# A nanobody interface on a KANL3/Tex30 hydrolase-like domain

The surface covered by this nanobody is largely helical, with nonpolar side chains lying between charged ones. It belongs to a KANL3/Tex30 alpha/beta hydrolase-like domain-containing protein from Bacillota.

Target sequence: MKLAVFFPGIGYHCDKPLLYYSRKLVQEYGYEKIVTLNYTYDGKNLRGNEEKMRQAFDSLYIQAENSLKEIAFDQYEQILFISKSIGTIIASAYAKAQRIPCRHILYTPLKETYAFGHEAAVAFIGNSDPWSDVKKVADLSEKQNVKIHIYEGANHSLETKSVRDNLDILKDVMEKTSRYMEESKYERY

Starting nanobody: QVQLQESGGGLVQAGDSLRLSCAASGRTESIQAMGWFRQAPGKEREFVAGIEFIDDTTHYADFVKGRFTISRDNVKNTVYLQMNSLKPEDTAVYYCAAHTVPIFSVSAETYDYWGQGTQVTVSS

Modelled complex:
């Protein structure tokens, strides 16, 4: 059996384009169990505020633990964590803490995401993302041998001001995500 | 499961320098940041300096303003606080602390592990 778990961002829920289409893709690739997390959090103005980010992380991590505590991860042959923004930190921390062998799809990761090792992951980020020093994130990703795709002019939603550009970016991201899902059966020796 | 041990405190004259050390032992792989706090008699514990393990980004309280430098030695699992141009108002017990969440914080309540403290006394 295959399991997919979705770790959204704050304000970027699982019905937003990146996560919505990723959810459809895992259905196409025969993931029998699909779990989508939903957070309750009303904090605002987190960007650039480490204290508010820490408060958000602590709250969301507990919510993720509670939502996932009944899952017998050892019953699944393949586990895929798909995450966005702060969700990339939560997913990475959770997988490490619970010793879950899984692959990651990391949408707009933060530097803190790379505080945890990733043996199998792919990442996507815009070079106009105000949440990250993109060069630093790319360097951290390379040190972990995690392929990171960088989108010119794209922000923290992997979007620009142009709807046409946004559709082209989304198509490219989903093509690369799909290719990564196809490789899932060769992940570990 | 992490133990922190401070050293290097003592009595010095105003204008002197002092170097504090904090050695971490136990399950040190879980540490994501370490920092120094201080507490003077009758005052609340306050953040002094911290370092993020992911990229060695350093953080300093405003009152430090170039006088103190935090650094670490990954091989020895040790963090240092170089304190220069010491003033009588720097007199306090200095505590080493660590947190396991990678998102850096200056709030004492977010730190999971604490040392027992080392006294720094600066005479005028």
């Amino acid at each position: 059996m295959k399991l997919a778990v979705f770790f959204p961002g704050i304000g970027y829920h699982c019905d937003k384009p990146l996560l919505y289409y990723s959810r459809k893709l895992v259905q196409e690739y025969g993931y029998e169990k699909i779990v989508t997390l939903n957070y309750t959090y009303d904090g605002k103005n987190l960007r650039g505020n480490e204290e508010k980010m820490r408060q958000a992380f602590d709250s969301l991590y507990i919510q993720a633990e509670n939502s996932l505590k009944e899952i017998a991860f050892d019953q699944y042959e393949q586990i895929l964590f798909i995450s966005k923004s702060i969700g990339t930190i939560i997913a990475s921390a959770y997988a490490k803490a619970q010793r879950i062998p899984c692959r990651h799809i990391l949408y707009t990761p933060l530097k803190e995401t790379y505080a945890f090792g990733h043996e199998a992951a792919v990442a996507f980020i815009g070079n106009s993302d105000p949440w990250s020093d993109v060069k630093k994130v790319a360097d951290l990703s390379e040190k972990q041998n995690v392929k990171i795709h960088i989108y010119e002019g794209a922000n923290h939603s992997l979007e620009t001001k142009s709807v046409r550009d946004n559709l082209d970016i989304l198509k490219d991201v989903m093509e690369k995500t799909s290719r990564y899902m196809e490789e899932s059966k060769y992940e570990r020796y | 499961q992490v133990q922190l041990q401070e050293s290097g405190g003592g009595l010095v004259q105003a204008g002197d320098s002092l170097r504090l050390s904090c050695a971490a032992s136990g399950r040190t792989e879980s540490i994501q940041a370490m920092g120094w706090f201080r507490q003077a008699p009758g005052k609340e514990r306050e953040f002094v300096a911290g370092i993020e393990f992911i990229d060695d980004t350093t953080h300093y309280a405003d009152f430090v303003k170039g006088r103190f430098t935090i650094s670490r030695d990954n091989v020895k699992n040790t963090v240092y606080l170089q304190m220069n141009s010491l003033k009588p108002e720097d007199t306090a017990v200095y505590y080493c602390a660590a947190h396991t969440v990678p998102i850096f914080s200056v709030s004492a309540e977010t730190y999971d592990y604490w040392g027992q403290g080392t006294q720094v006394t600066v005479s005028s």

Numbering is sequential along each chain. The binder's CDR3 lies along the target helix spanning Glu50 to Asp58, while CDR2 faces target Lys111, Lys136 and Leu140. All structures and effects described here are computed, and none has been confirmed by experiment.

Each step alters the binder and is compared with the template, the best design up to that point. Substitutions come in pairs, so explanations that single one out are inferences.

## CDR3 along the Glu51–Arg54 helix

Computed against the starting template, p.Ser105Leu/p.Thr110Val is strongly negative for binding. Binder Ser105 originally hydrogen-bonds to target Glu51, and Thr110 makes a backbone hydrogen bond to target Arg54. The variant cannot be placed reliably, although trading two hydroxyls for hydrocarbon plausibly suits this charged helix poorly.

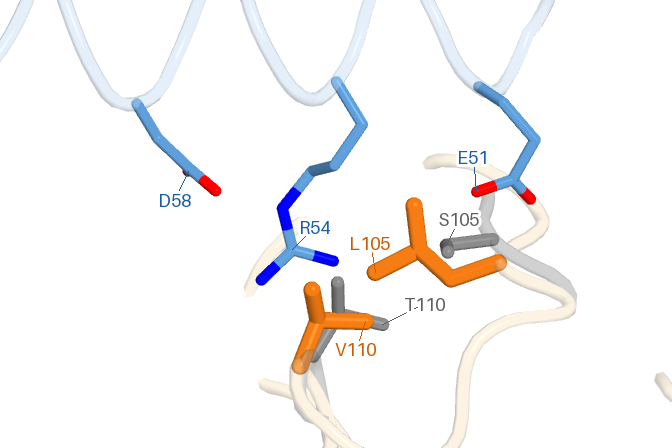
p.Ser105Leu/p.Thr110Val laid onto the template's pose near Glu51, Arg54 and Asp58, with old side chains gray, new ones orange and target residues blue. The close-ups each come from a single predicted structure, whose polar contacts are dashed; the description keeps to bonds found in a majority of the models.

When p.Val106Arg/p.Thr110Gly is put into the binder, predicted affinity holds about level. Arg106 exchanges valine's contacts with target Glu51 for a salt bridge to Glu50. Gly110 gives up packing against target Arg54 but retains the backbone bond, which requires no side chain. The template is unchanged.

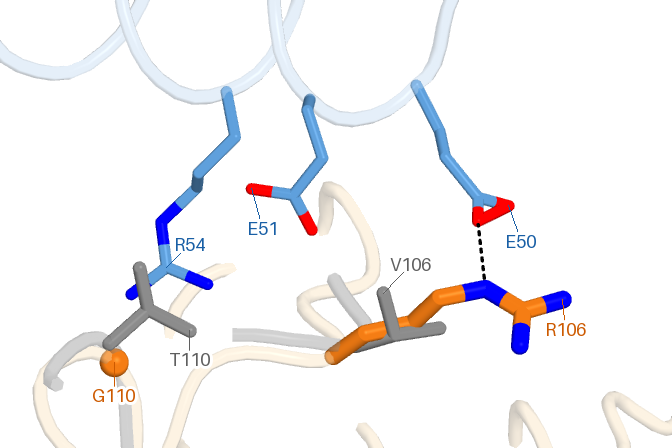
p.Val106Arg/p.Thr110Gly beside target Glu50, Glu51 and Arg54.

## The charged margins

Incorporating p.Asp55Glu/p.His59Lys is expected to reduce affinity. Binder Asp55 forms salt bridges with target Lys111 and Lys136, whereas the longer glutamate keeps only the first. Binder Glu52 loses its own bridge to Lys111, along with its unfavorable proximity to two target glutamates. A new bridge from Lys59 to target Glu50 apparently does not compensate.

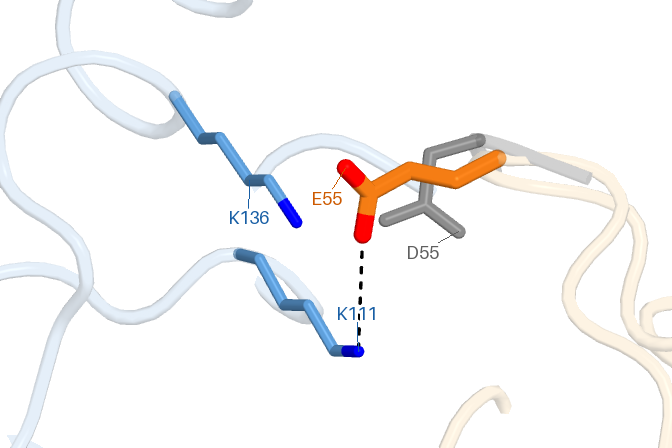
p.Asp55Glu beside target Lys111 and Lys136.

For p.Gln32Arg/p.Thr110Trp, the computed comparison with the template is strongly negative for binding. Arg32 rests against target Ala115 and Phe116, which glutamine only grazes, and Trp110 adds contact with target Gln55. However, binder Pro102, Ile103 and Val106 each lose a contact, suggesting that the added bulk displaces CDR3.

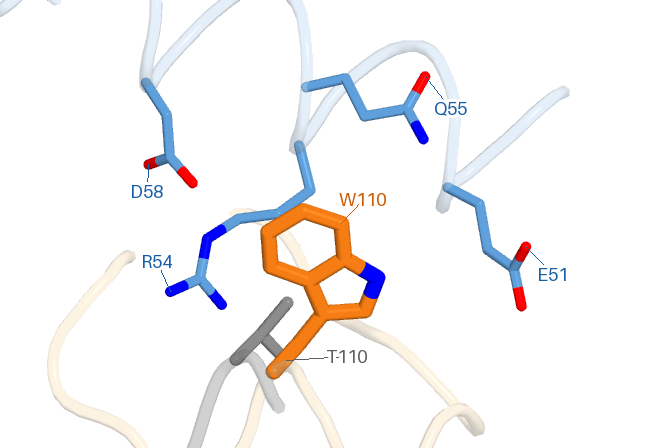
p.Thr110Trp among target Glu51, Arg54, Gln55 and Asp58.

With p.Asp55Ser/p.Ser107Arg in the binder, modelled affinity falls. Arg107 turns a hydrogen bond with target Glu51 into a salt bridge, but neutral Ser55 merely leans on target Lys111. Losing the charge between the lysines probably outweighs the gain.

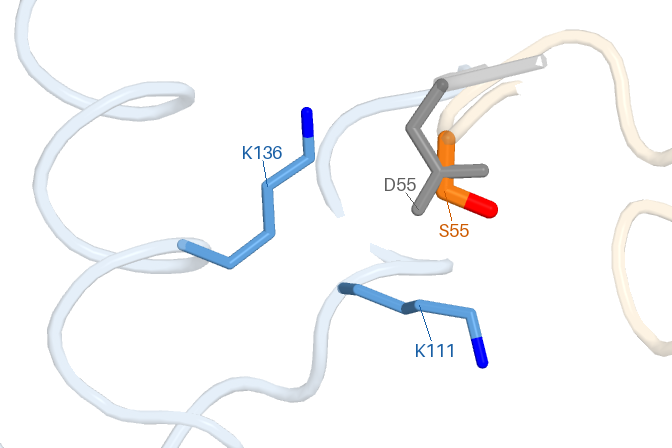
p.Asp55Ser beside target Lys111 and Lys136.

## The nonpolar center and its neighbors

Incorporating p.Ile54Val/p.Ile103Lys is predicted to reduce affinity sharply. In the template, binder Ile54 lies against target Tyr114, Ala115 and Leu140, while Ile103 nestles among Met53, Arg54, Phe57, Ile89 and Glu112. No dependable binding mode emerges for the variant. Burying a charge in the partly hydrophobic pocket is a likely cost, and valine offers less surface for packing.

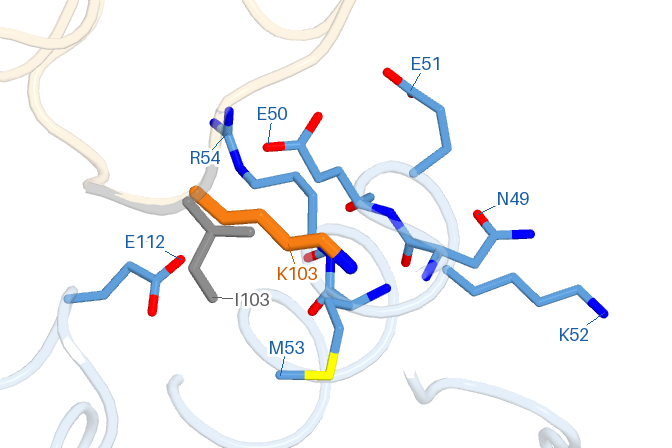
p.Ile103Lys laid onto the template's pose near target Glu50, Met53, Arg54 and Glu112.

Computed relative to the template, p.Arg27Met/p.Phe104Tyr is markedly negative for binding. Met27 removes a repulsion with target Arg99, and Tyr104, like phenylalanine, only brushes target Glu50. These local changes explain little, but binder Val106 and Ser107 both lose their hydrogen bonds to target Glu51, which may account for the decline.

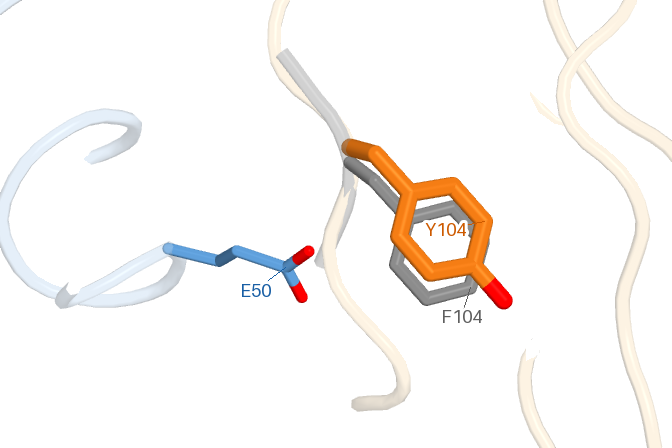
p.Phe104Tyr beside target Glu50.

When the binder receives p.His99Gln/p.Thr110Arg, predicted affinity is essentially unchanged. Binder position 99 remains peripheral. Arg110 forms a salt bridge with target Asp58, but loses the backbone bond to Arg54 and brings a like charge close to it. These effects may cancel, and the starting design remains the template.

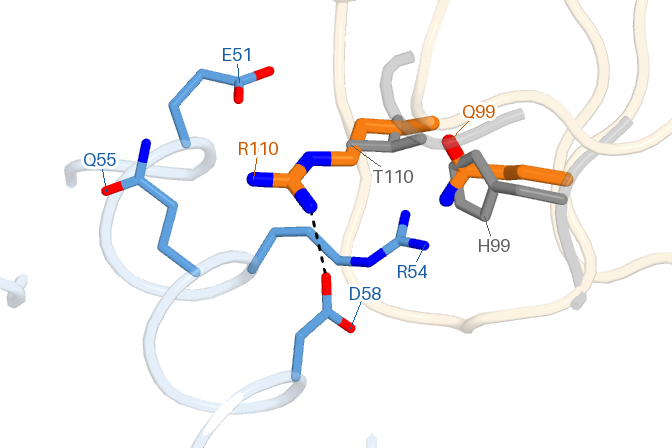
p.His99Gln/p.Thr110Arg near target Glu51, Arg54, Gln55 and Asp58.

Incorporating p.Val101Ser/p.Ser107Lys is expected to boost affinity, and this variant becomes the template. Valine packs against target Arg54 and Phe57, whereas Ser101 hydrogen-bonds to Arg54, a natural partner for its hydroxyl. Binder Pro102 shifts from target Glu112 and Ala115 toward Phe57 and Ile89, perhaps using the room the smaller residue leaves, while Ile103 loses touch with Ile89. Lys107 replaces a hydrogen bond to target Glu51 with packing, without forming a salt bridge.

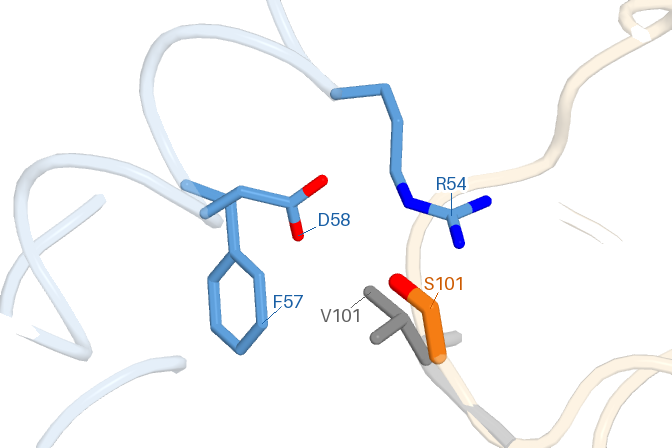
p.Val101Ser beside target Arg54, Phe57 and Asp58.

Against this template, p.Ile54Leu/p.Phe104Thr is computed to be negative for binding. Leu54 keeps contact with target Tyr114 and Leu140 and adds Ala115. The template's Phe104 now packs against target Glu50, which the smaller threonine scarcely reaches, so lost aromatic surface is a possible cause.

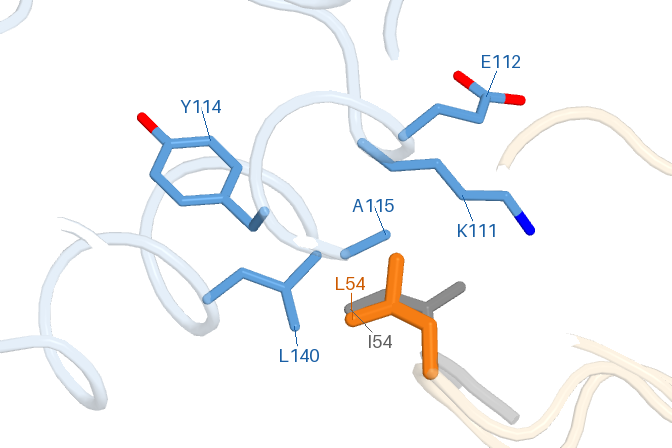
p.Ile54Leu among target Lys111, Glu112, Tyr114, Ala115 and Leu140.

When p.Ile103Gln/p.Ser105His is introduced, predicted affinity drops steeply. Gln103 keeps isoleucine's neighbors but sets a polar amide against target Met53 and Phe57, and its backbone no longer bonds to Arg54. His105 touches target Glu51 without serine's hydrogen bond. Binder Ser101 and Val106 also lose hydrogen bonds, suggesting that the loop sits less well.

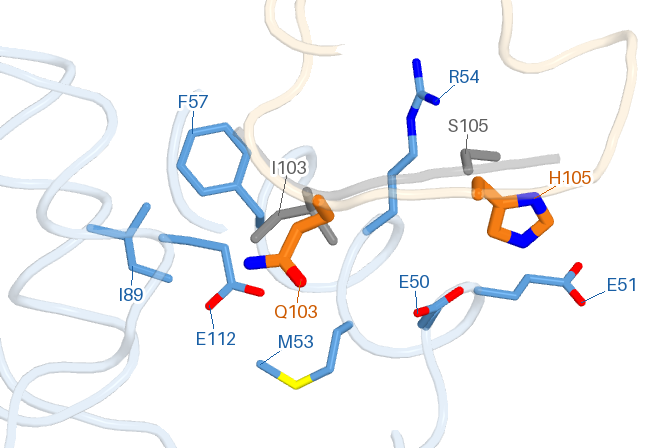
p.Ile103Gln/p.Ser105His near target Glu51, Met53, Arg54 and Phe57.

## CDR2 at the paired lysines

Incorporating p.Asp55Gln/p.Lys107His is predicted to reduce affinity greatly. His107 gains a hydrogen bond to target Glu51, while binder Ser105 loses one. Uncharged Gln55 touches target Lys136 and Leu140 but makes neither salt bridge, and binder Thr57 loses its hydrogen bond to Lys111. An amide appears to be a poor substitute for the carboxylate.

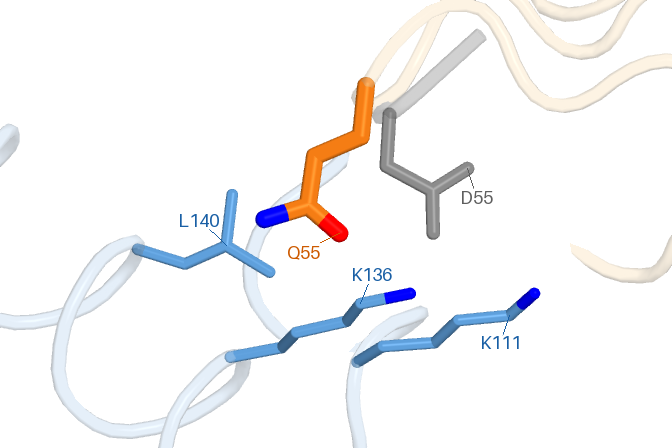
p.Asp55Gln beside target Lys111, Lys136 and Leu140.

Computed against the template, p.Asp55Gly/p.Thr57Pro is heavily negative for binding. Neither new residue keeps a stable contact with the target, so both salt bridges and the threonine's bond to target Lys111 disappear. Glycine and proline may also alter the shape of CDR2.

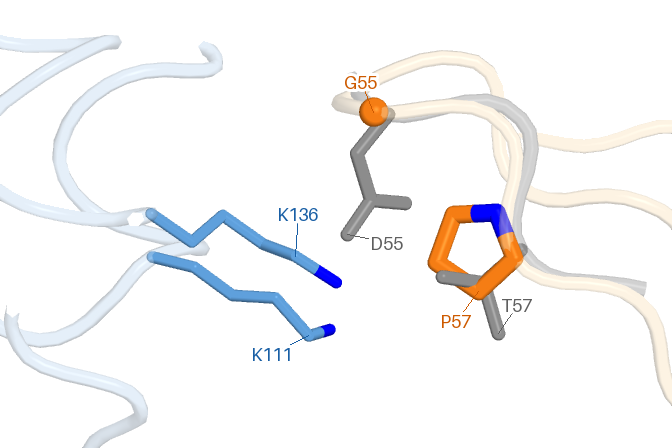
p.Asp55Gly/p.Thr57Pro beside target Lys111 and Lys136.

## The Ala115–Phe116 patch and surrounding loops

When p.Gln32Leu/p.Thr110Arg is put into the binder, predicted affinity rises, and the variant becomes the template. Leu32 exchanges glutamine's hydrogen bond to the backbone of target Ala115 for nonpolar packing on Ala115 and Phe116. Arg110 now bridges to both target Glu51 and Asp58 and keeps the backbone bond to Arg54, despite their like charges. Binder Ile103 and Ser105 each lose a hydrogen bond. The earlier Arg110 variant has a different background, so the benefit cannot be assigned to either substitution alone.

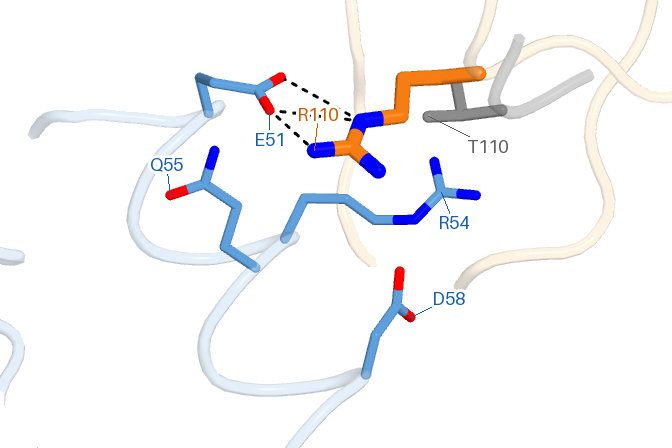
p.Thr110Arg among target Glu51, Arg54, Gln55 and Asp58.

Incorporating p.Ile54Leu/p.Asp55Asn is expected to reduce affinity substantially. Leu54 trades target Glu112 for Tyr114. Asparagine, although nearly identical to aspartate in size, holds neither target lysine, and binder Thr57 releases Lys111. Hydrogen bonds regained in CDR3 do not offset this, suggesting that shape without charge is insufficient at position 55.

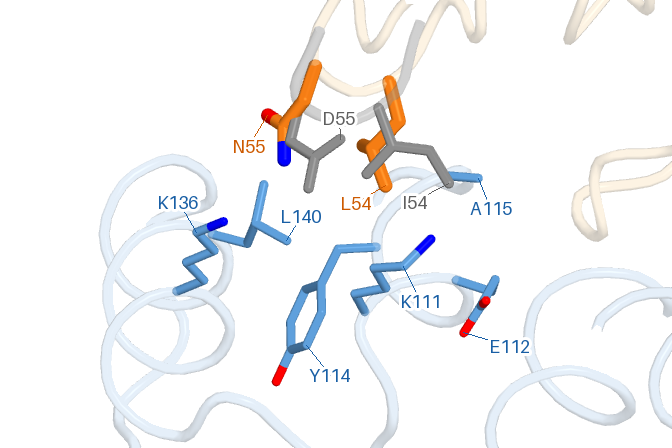
p.Ile54Leu/p.Asp55Asn near target Lys111, Tyr114, Lys136 and Leu140.

Relative to the template, p.Asp55Glu/p.Pro102Tyr is computed to be strongly negative for binding. The variant's placement is too uncertain for its contacts to be read. Proline fits against target Phe57, Ile89 and Phe116, where tyrosine may be too large, and glutamate may again match the target lysines imperfectly.

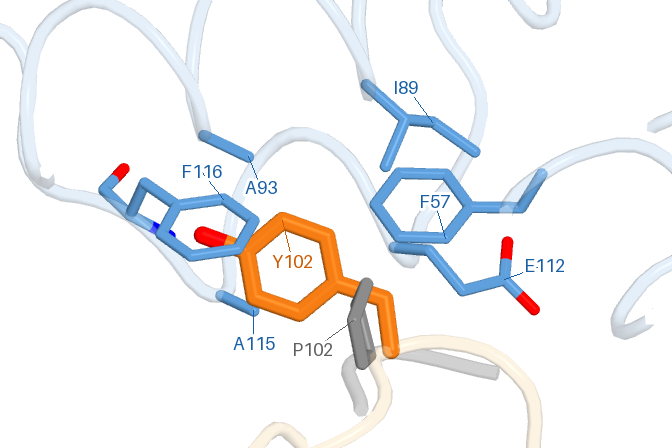
p.Pro102Tyr laid onto the template's pose near target Phe57, Ile89 and Phe116.

With p.Ile103Phe/p.Phe104Tyr in place, modelled affinity falls. Phe103 retains isoleucine's packing partners and also reaches target Ile89, while position 104 stays at the fringe of Glu50. However, binder Leu32 loses target Phe116 and Ile54 loses Glu112. The larger ring may fill the pocket at the expense of neighboring loops.

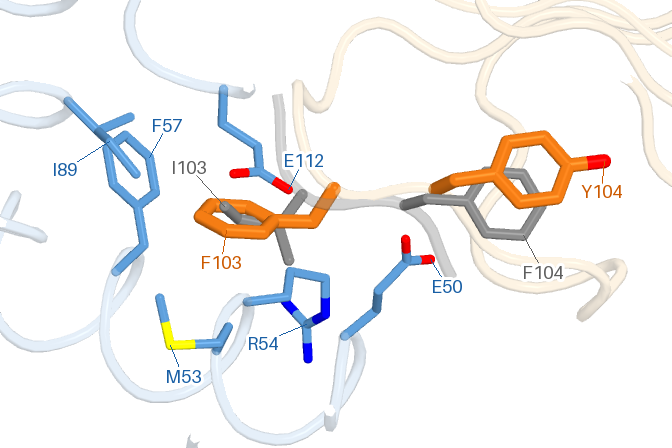
p.Ile103Phe/p.Phe104Tyr near target Glu50, Met53, Phe57 and Ile89.

Incorporating p.Ser101Glu/p.Pro102Leu is predicted to reduce affinity considerably. Despite its complementary charge, Glu101 hardly meets target Arg54, and serine's hydrogen bond is lost. Leu102 trades target Ile89 for Glu112, and binder Leu32 leaves Ala115 and Phe116. Compact residues seem to let CDR3 and CDR1 seat together.

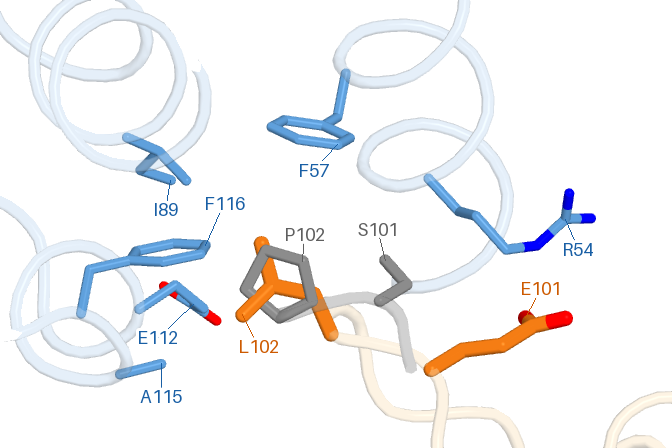
p.Ser101Glu/p.Pro102Leu near target Arg54, Phe57, Ile89 and Phe116.

## The assembled interface

The best design carries p.Gln32Leu/p.Val101Ser/p.Ser107Lys/p.Thr110Arg. Its interface is modelled with confidence, and it is predicted to bind better than the starting nanobody.

Final nanobody: QVQLQESGGGLVQAGDSLRLSCAASGRTESILAMGWFRQAPGKEREFVAGIEFIDDTTHYADFVKGRFTISRDNVKNTVYLQMNSLKPEDTAVYYCAAHTSPIFSVKAERYDYWGQGTQVTVSS

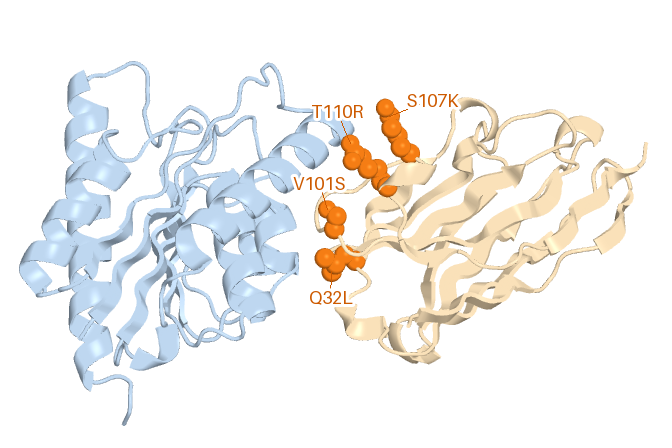
The whole final complex, with the target pale blue, the binder pale orange and side chains that differ from the start as orange spheres.

The predictions favor a compact nonpolar center, with binder Pro102 and Ile103 against the target surface around Phe57, Leu32 on Ala115 and Phe116, and Ile54 by Leu140. In CDR2 they favor Asp55 between target Lys111 and Lys136, supported by Thr57. Along the charged helix they favor small hydroxyl side chains at binder positions 101 and 105, and long basic ones at 107 and 110, facing target Glu51 and Asp58.

With the caveat that every substitution has a partner, the predictions argue against neutralizing or lengthening Asp55, enlarging Pro102, or placing polar, charged or aromatic residues at 103. They also disfavor replacing Ser105, Ile54 or Phe104, and placing valine or tryptophan at 110.